Q: An arginine juts from a helix of the target, facing a pair of the binder's aspartates. What are these proteins?

A: The target is the UPF0102 protein DXB54_11040 from Eubacteriales, and the binder is a nanobody, numbered sequentially along its chain. All structures and outcomes here are computed, not measured.

Q: So the target reads: MDNKRTIGREKEQIAAEYLCGKGYEILERNFNCRLGEIDIIAREKESNTLVFCEVKYRSSLHYGDPLEAVTPEKIRHICRAAGYYYTYKCGGKQQPCRFDCIAVYGDGSIRHVKDAFGYR

And the starting nanobody, our first parent: QVQLVESGGRLVQTGGSLRLSCAASGDTSSVDIMGWFRQAPGKEREFVAAIFVDDGSAYYADSVAGRFTISRDNAKNTVALQMNSLKPEDTAIYYCAALGFGMGMSNSKYWGQGTQVTVSS

Structure prediction before any mutation:
């Protein structure tokens, strides 16, 4: 359990640093509510897009499609938490929204899939 | 296009109850969340309550939890807000909202005209 949490913190820090370097502003990390949780909530500054990110850790030996590990149930919980965040924390202000997946690999490389899934 | 028409706002006494209604029409296929927001004079619009269209689960702002109840009538495509134990701080224009999370084409939200709720001491 502690080892899993340590790995999770490192992958999310790596993903957050990647996003900052790509012109995103980090708004939340480890956002939690009763409806679900979101690893990173960010703003893509150029487009003013609110981005809900799922961050995955993949070892180099399991190199594959980042989307393979996101189950339908996980997607639903992310979407519920995003709805809560958008309405309650953002006041429902008109802005584009997007769901991304970021895979962090054991060798430190990153695969960032924009629009990885839609609201469901 | 989604059209929203609110009704039911009026003057009520502190401690009283009031039921707001919102009728949605048009193309609602892209709507994921329906809800209520409110705006008091000189303040930004704030979240009150929302309901997920697909399963009817609801959530509330902390300031109204336990006092307000949002519900949806799927057959009539309406959303209601039952407001109990009203306080002067609840005085505001209440807006019905229909919100969608789209990848591109359906990332929009719709507002009604608003209905005035005034809670007197």
């Amino acid at each position: 359990m502690d080892n899993k949490r340590t790995i999770g913190r490192e992958k999310e820090q790596i993903a957050a640093e990647y996003l900052c370097g790509k012109g995103y502003e980090i708004l939340e990390r480890n956002f939690n509510c009763r409806l679900g949780e979101i690893d990173i909530i960010a703003r893509e500054k150029e487009s003013n897009t609110l981005v809900f990110c799922e961050v995955k850790y993949r070892s180099s030996l399991h190199y594959g499609d980042p989307l393979e590990a996101v189950t339908p149930e996980k997607i639903r919980h992310i979407c519920r938490a995003a709805g809560y965040y958008y309405t309650y924390k953002c006041g429902g202000k008109q802005q584009p929204c997007r769901f991304d997946c970021i895979a962090v690999y054991g060798d430190g490389s990153i695969r960032h899939v924009k629009d990885a899934f839609g609201y469901r | 296009q989604v059209q929203l028409v609110e009704s039911g706002g009026r003057l009520v006494q502190t401690g009283g109850s009031l039921r707001l209604s919102c009728a949605a029409s048009g193309d609602t296929s892209s709507v994921d969340i329906m809800g209520w927001f409110r705006q008091a004079p000189g303040k930004e619009r704030e979240f009150v309550a929302a309901i997920f269209v697909d399963d009817g689960s609801a959530y509330y702002a902390d300031s109204v939890a336990g006092r307000f109840t949002i519900s949806r009538d799927n057959a009539k495509n309406t959303v209601a807000l039952q407001m109990n134990s009203l306080k002067p701080e609840d005085t505001a224009i209440y807006y019905c909202a229909a919100l969608g999370f789209g990848m591109g084409m359906s990332n929009s939200k719709y507002w009604g005209q608003g209905t005035q709720v005034t809670v007197s001491s």

What comes of aspartate in place of Phe52, glutamate in place of Asp55 and isoleucine in place of Leu99?

A: In CDR2, Phe52 rests against the target's Leu35, Arg80 and Tyr119, and Asp55 forms a salt bridge with that arginine. In CDR3, Leu99 touches the target's Tyr86. Computed binding goes down sharply, and no reliable pose emerges. Trading a packed ring for a charge is a plausible cause.

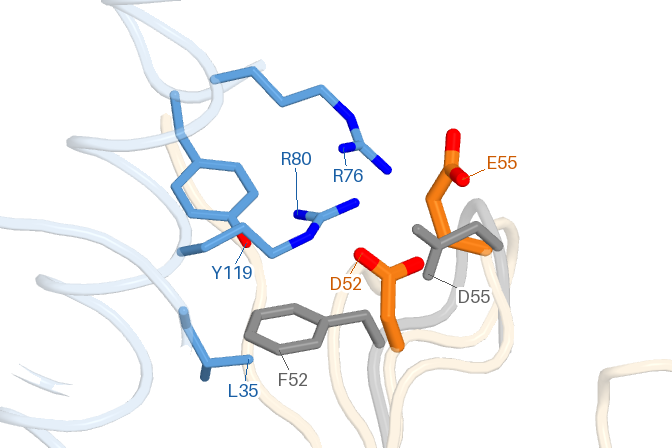
Aspartate 52 and glutamate 55 near the target's Leu35 and Arg80, with old side chains gray, new ones orange and target residues blue. Each close-up shows one of several predicted models, with close polar atoms joined by dashes; the description keeps to bonds found in a majority of the models.

Q: What about tryptophan in place of Phe52, methionine in place of Leu99 and glutamate in place of Phe101?

A: Besides those CDR2 and CDR3 sites, this trial changes Phe101, which nestles among the target's Phe52, Ala82, Gly83, Tyr86, Cys97, Phe99 and Tyr119. The modelled interface deteriorates severely, leaving the pose uncertain. A carboxylate probably suits that largely nonpolar pocket poorly.

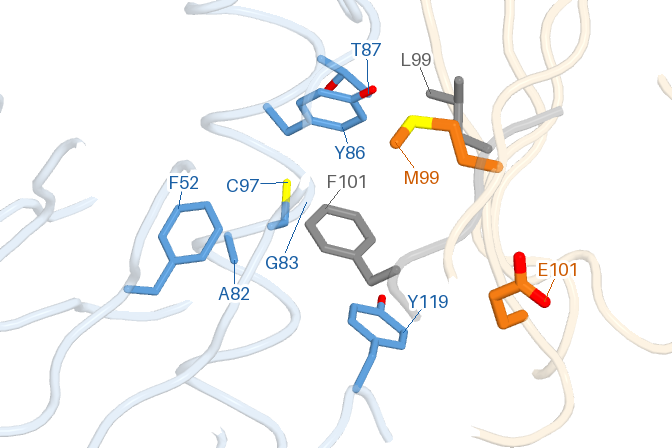
Glutamate 101 and methionine 99 with the target's Tyr86, Cys97 and Tyr119.

Q: And tyrosine in place of Leu99, with aspartate in place of Phe101?

A: Both original residues lean on the target's Tyr86. Computed binding goes far down. The pose shifts: Tyr99 reaches the target's Tyr86, Thr87 and Gly92, Asp101 finds no steady partner, and the binder's Met103 moves against the pocket's Ala82, Gly83 and Tyr119. The pocket seems to prefer a nonpolar occupant.

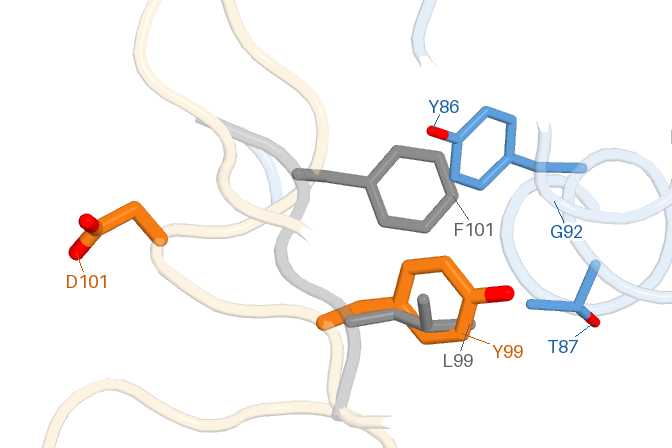
Aspartate 101 and tyrosine 99 with the target's Tyr86, Thr87 and Gly92.

Q: Suppose we put tyrosine in place of Phe52, glutamine in place of Asp54 and asparagine in place of Phe101?

A: Phe52 packs against the target's Arg80, Asp54 pairs with its charge, and Phe101 fills the pocket. The modelled interface deteriorates badly, with no dependable pose. Losing either the charge or the pocket's ring could explain it.

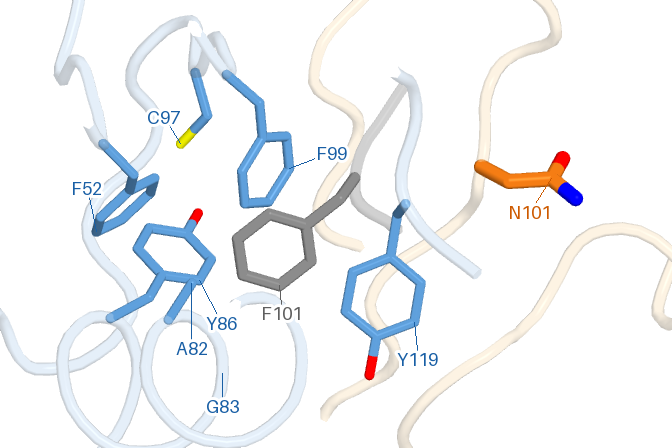
Asparagine 101 amid the target's Phe52, Tyr86, Phe99 and Tyr119.

Q: How does leucine in place of Asp32 fare, with lysine in place of Asp54 and tyrosine in place of Phe101?

A: Asp32, in CDR1, touches the target's Tyr119, while the others hold the salt bridge and pocket just described. Computed binding goes down steeply, and the placement is unresolved. Lysine may repel the target's Arg80, and the pocket may not accommodate a hydroxyl.

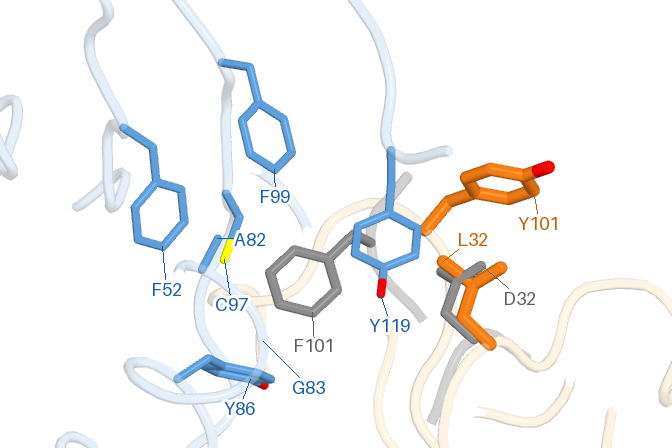
Tyrosine 101 and leucine 32 with the target's Tyr86, Cys97 and Tyr119.

Q: What of leucine in place of Tyr59 and tryptophan in place of Gly102?

A: Tyr59, in CDR2, packs against the target's Leu35, Tyr84 and Thr87, and hydrogen-bonds to Thr87 and the Gly83 backbone. Gly102 has no lasting contact. The modelled interface deteriorates greatly, and no convincing pose remains. Leucine's side chain cannot hydrogen-bond, and tryptophan might crowd CDR3.

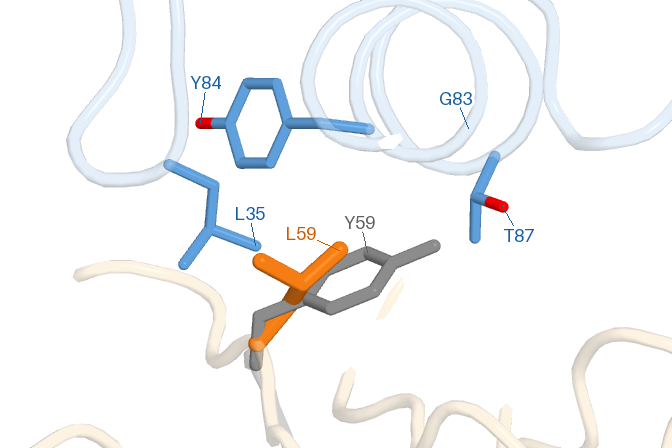
Leucine 59 beside the target's Leu35, Gly83, Tyr84 and Thr87.

Q: And leucine in place of Phe52, with arginine in place of Asp55?

A: Both original residues engage the target's Arg80, by packing and by charge respectively. Down goes computed binding, by a wide margin and without a trustworthy pose. Facing one arginine with another likely turns attraction into repulsion.

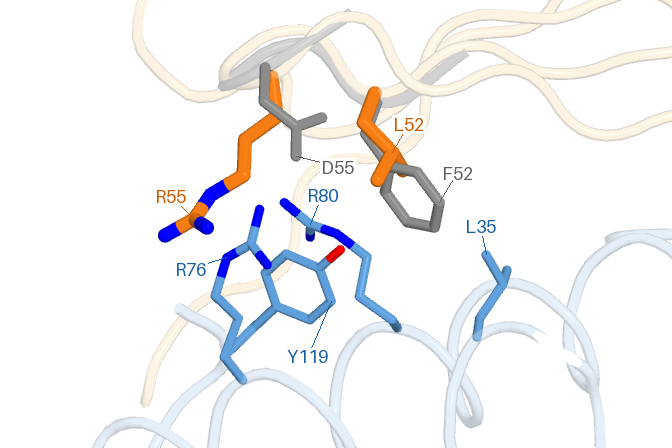
Leucine 52 and arginine 55 near the target's Leu35, Arg76 and Arg80.

Q: What happens with glycine in place of Met105 and threonine in place of Asn107?

A: In CDR3, Met105 has no steady partner and Asn107 only grazes the target's Pro96. The modelled interface improves, making this the parent. Gly105 forms a backbone hydrogen bond with the target's Cys97. Thr107 hydrogen-bonds to the target's Gln94 and Gln95 and packs against Pro96 and Cys97. The binder's Gly104 also gains a backbone bond to the target's Asp115, though some packing on its Thr87 and Phe52 is lost. Together, the smaller residues may let CDR3 lie closer.

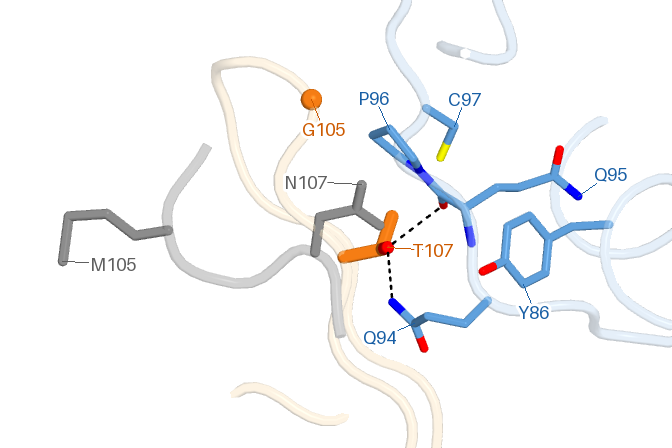
Threonine 107 and glycine 105 along the target's Gln94, Gln95, Pro96 and Cys97.

Q: What about arginine in place of Ile33, tyrosine in place of Phe101 and tyrosine in place of Lys109?

A: Ile33 touches the target's Gly83, Phe101 occupies the pocket, and Lys109 packs and hydrogen-bonds at the target's Gly92. Computed binding goes down heavily, and the pose is in doubt. Tyr101 is again a suspect, but arginine may also fit badly against the helix.

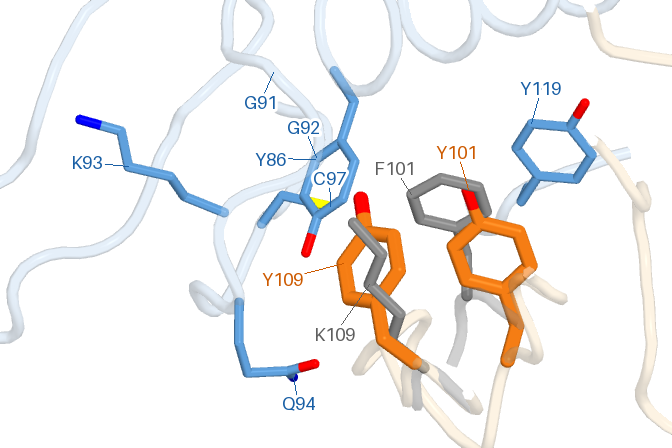
Tyrosines 109 and 101 with the target's Tyr86, Gly92 and Tyr119.

Q: And asparagine in place of Asp32, histidine in place of Ser57 and tyrosine in place of Gly104?

A: Asp32 touches the target's Tyr119, Ser57 brushes its Arg80, and Gly104 bonds to its Asp115. The modelled interface deteriorates. Asn32 keeps its contact and His57 meets the target's Leu35, but Tyr104 loses the backbone bond. That stretch of loop may need glycine's flexibility.

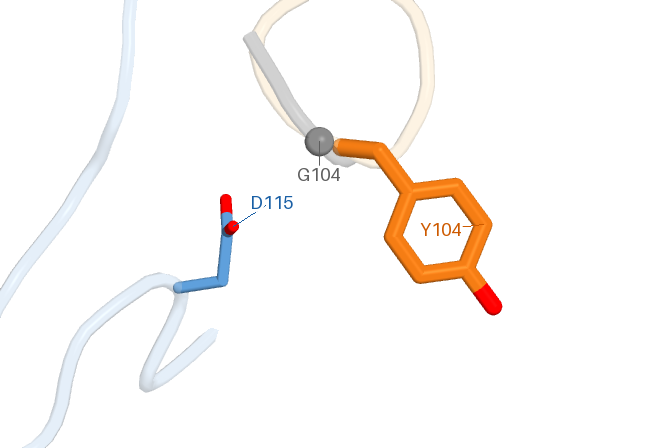
Tyrosine 104 near the target's Asp115.

Q: How about methionine in place of Asp32 and alanine in place of Gly105?

A: The original residues meet the target's Tyr119 and Cys97, respectively. There is a large drop in computed binding. Both contacts survive, but Gly104 loses its bond to the target's Asp115 and Thr107 leaves the target's Pro96. The added methyl may disturb the loop, although these contacts hardly explain so big a fall.

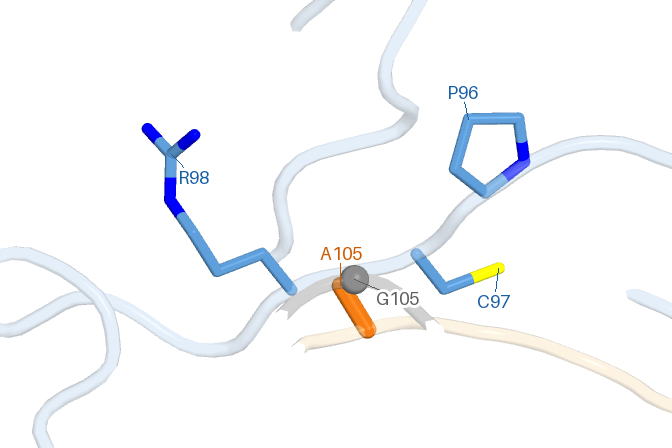
Alanine 105 beside the target's Pro96, Cys97 and Arg98.

Q: What follows from threonine in place of Tyr59 and methionine in place of Phe101?

A: Tyr59 hydrogen-bonds to the target's helix, and Phe101 lies against the target's Tyr86, Cys97 and Tyr119. The modelled interface deteriorates drastically, with no settled pose. Threonine is probably too short to stand in for tyrosine, and methionine lacks a flat ring for the pocket.

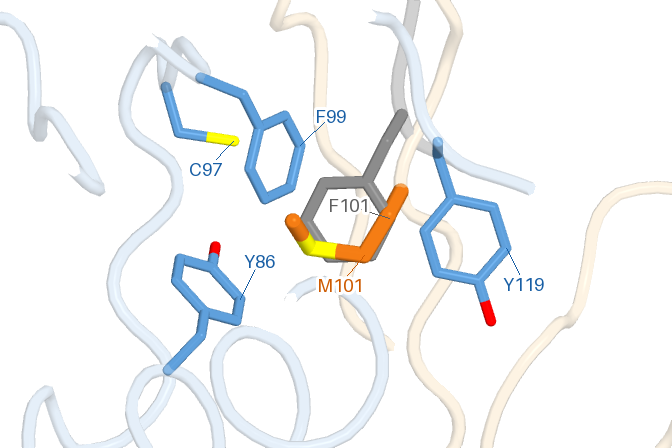
Methionine 101 among the target's Tyr86, Cys97, Phe99 and Tyr119.

Q: And phenylalanine in place of both Asp32 and Leu99, with leucine in place of Phe52?

A: Asp32 touches the target's Tyr119, Leu99 its Tyr86, and Phe52 its Leu35 and Arg80. Computed binding goes down. The replacements keep those contacts, and Phe99 extends to the target's Thr87 and Gly92. However, Thr107 and Lys109 lose some hold on that target loop, so the bulkier ring may be displacing CDR3.

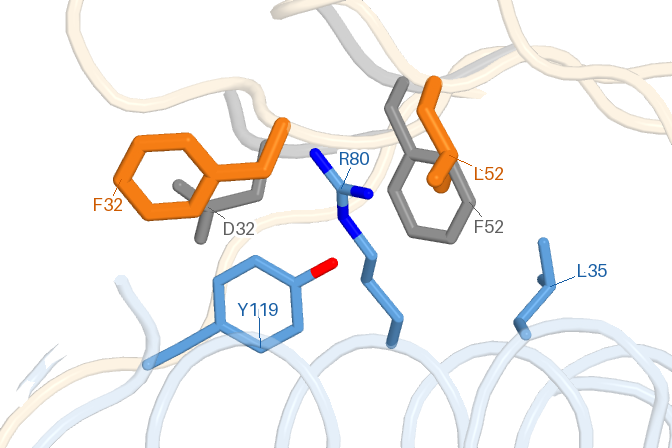
Leucine 52 and phenylalanine 32 with the target's Leu35, Arg80 and Tyr119.

Q: What does arginine in place of both Met103 and Ser106 do?

A: Met103 lies against the target's Asp115 and Phe117, while Ser106 just skims its Cys97. Computed binding goes up, and this becomes the parent. Arg103 forms a salt bridge and a hydrogen bond with the target's Asp115 and packs on Phe117 and Gly118. Arg106 still makes little contact. Charge pairing at 103 is the likelier reason, though neither substitution appears alone.

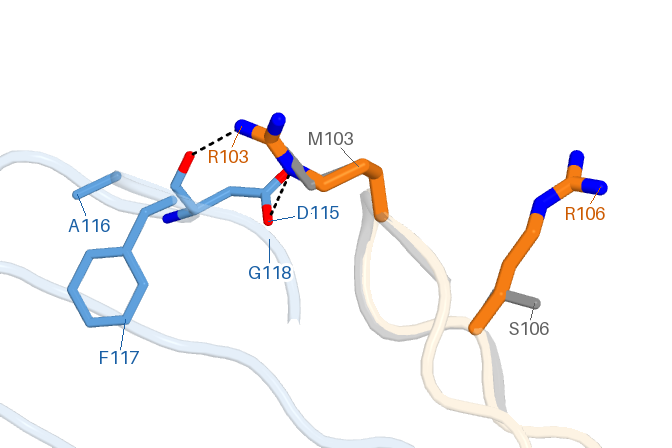
Arginines 103 and 106 with the target's Asp115, Phe117 and Gly118.

Q: What about asparagine in place of Asp32, isoleucine in place of Leu99 and threonine in place of Lys109?

A: These original residues touch the target's Tyr119, Tyr86 and Gly92, respectively. The modelled interface improves, and all three substitutions are kept. Asn32 and Ile99 retain their partners, while Thr109 hydrogen-bonds to the target's Tyr86 and Gln94. Thr107 trades some contact with the target's Gln94 and Pro96 for Tyr86 and the Cys97 backbone, and framework Trp111 reaches the target's Gly92. A short polar residue at 109 may allow a closer fit. Asn32 and Ile99 also appear in earlier setbacks, which now point more toward the accompanying substitutions.

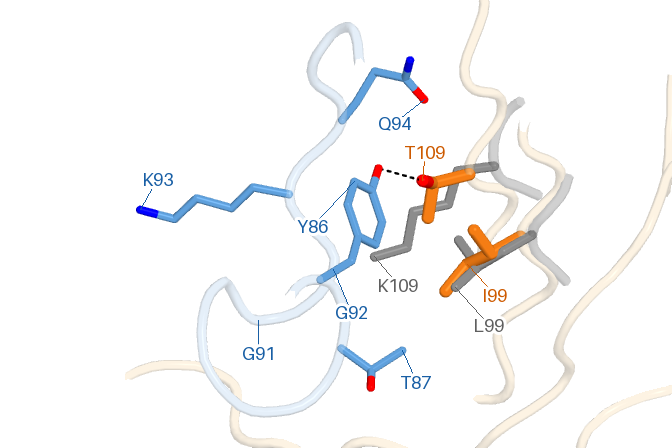
Threonine 109 and isoleucine 99 with the target's Tyr86, Gly92 and Gln94.

Q: Which design is best overall?

A: That last one, with a confidently modelled interface and computed binding far above the start. It carries Asn32, Ile99, Arg103, Gly105, Arg106, Thr107 and Thr109, and reads: QVQLVESGGRLVQTGGSLRLSCAASGDTSSVNIMGWFRQAPGKEREFVAAIFVDDGSAYYADSVAGRFTISRDNAKNTVALQMNSLKPEDTAIYYCAAIGFGRGGRTSTYWGQGTQVTVSS

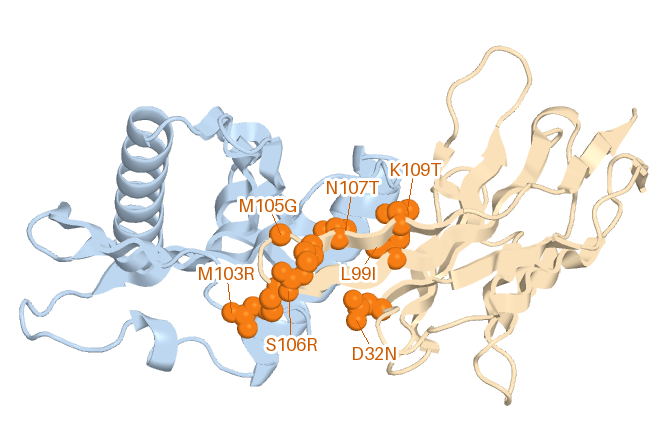
The final complex, with the target pale blue, the binder pale orange and side chains that differ from the start as orange spheres.

Q: What does this target want from a binder?

A: The predictions favor phenylalanine at binder position 101 for the nonpolar pocket, tyrosine at 59 to hydrogen-bond to the helix, and aspartates at 54 and 55, beside Phe52, facing the target's Arg80. Framework Phe37 and Phe47 cover the target's Thr87 throughout the improved designs' lineage, from start to finish.

Along CDR3, they favor a branched aliphatic residue at 99, arginine at 103 for the target's Asp115, glycines at 104 and 105, and threonines at 107 and 109 to hydrogen-bond around the target's Tyr86 and Gln94 to Cys97.

Since substitutions always come in groups, each preference is an inference. Even so, the predictions argue against positive charge facing the target's Arg80, rings at 99, added bulk at 104 or 105, and replacing Tyr59 or Phe101.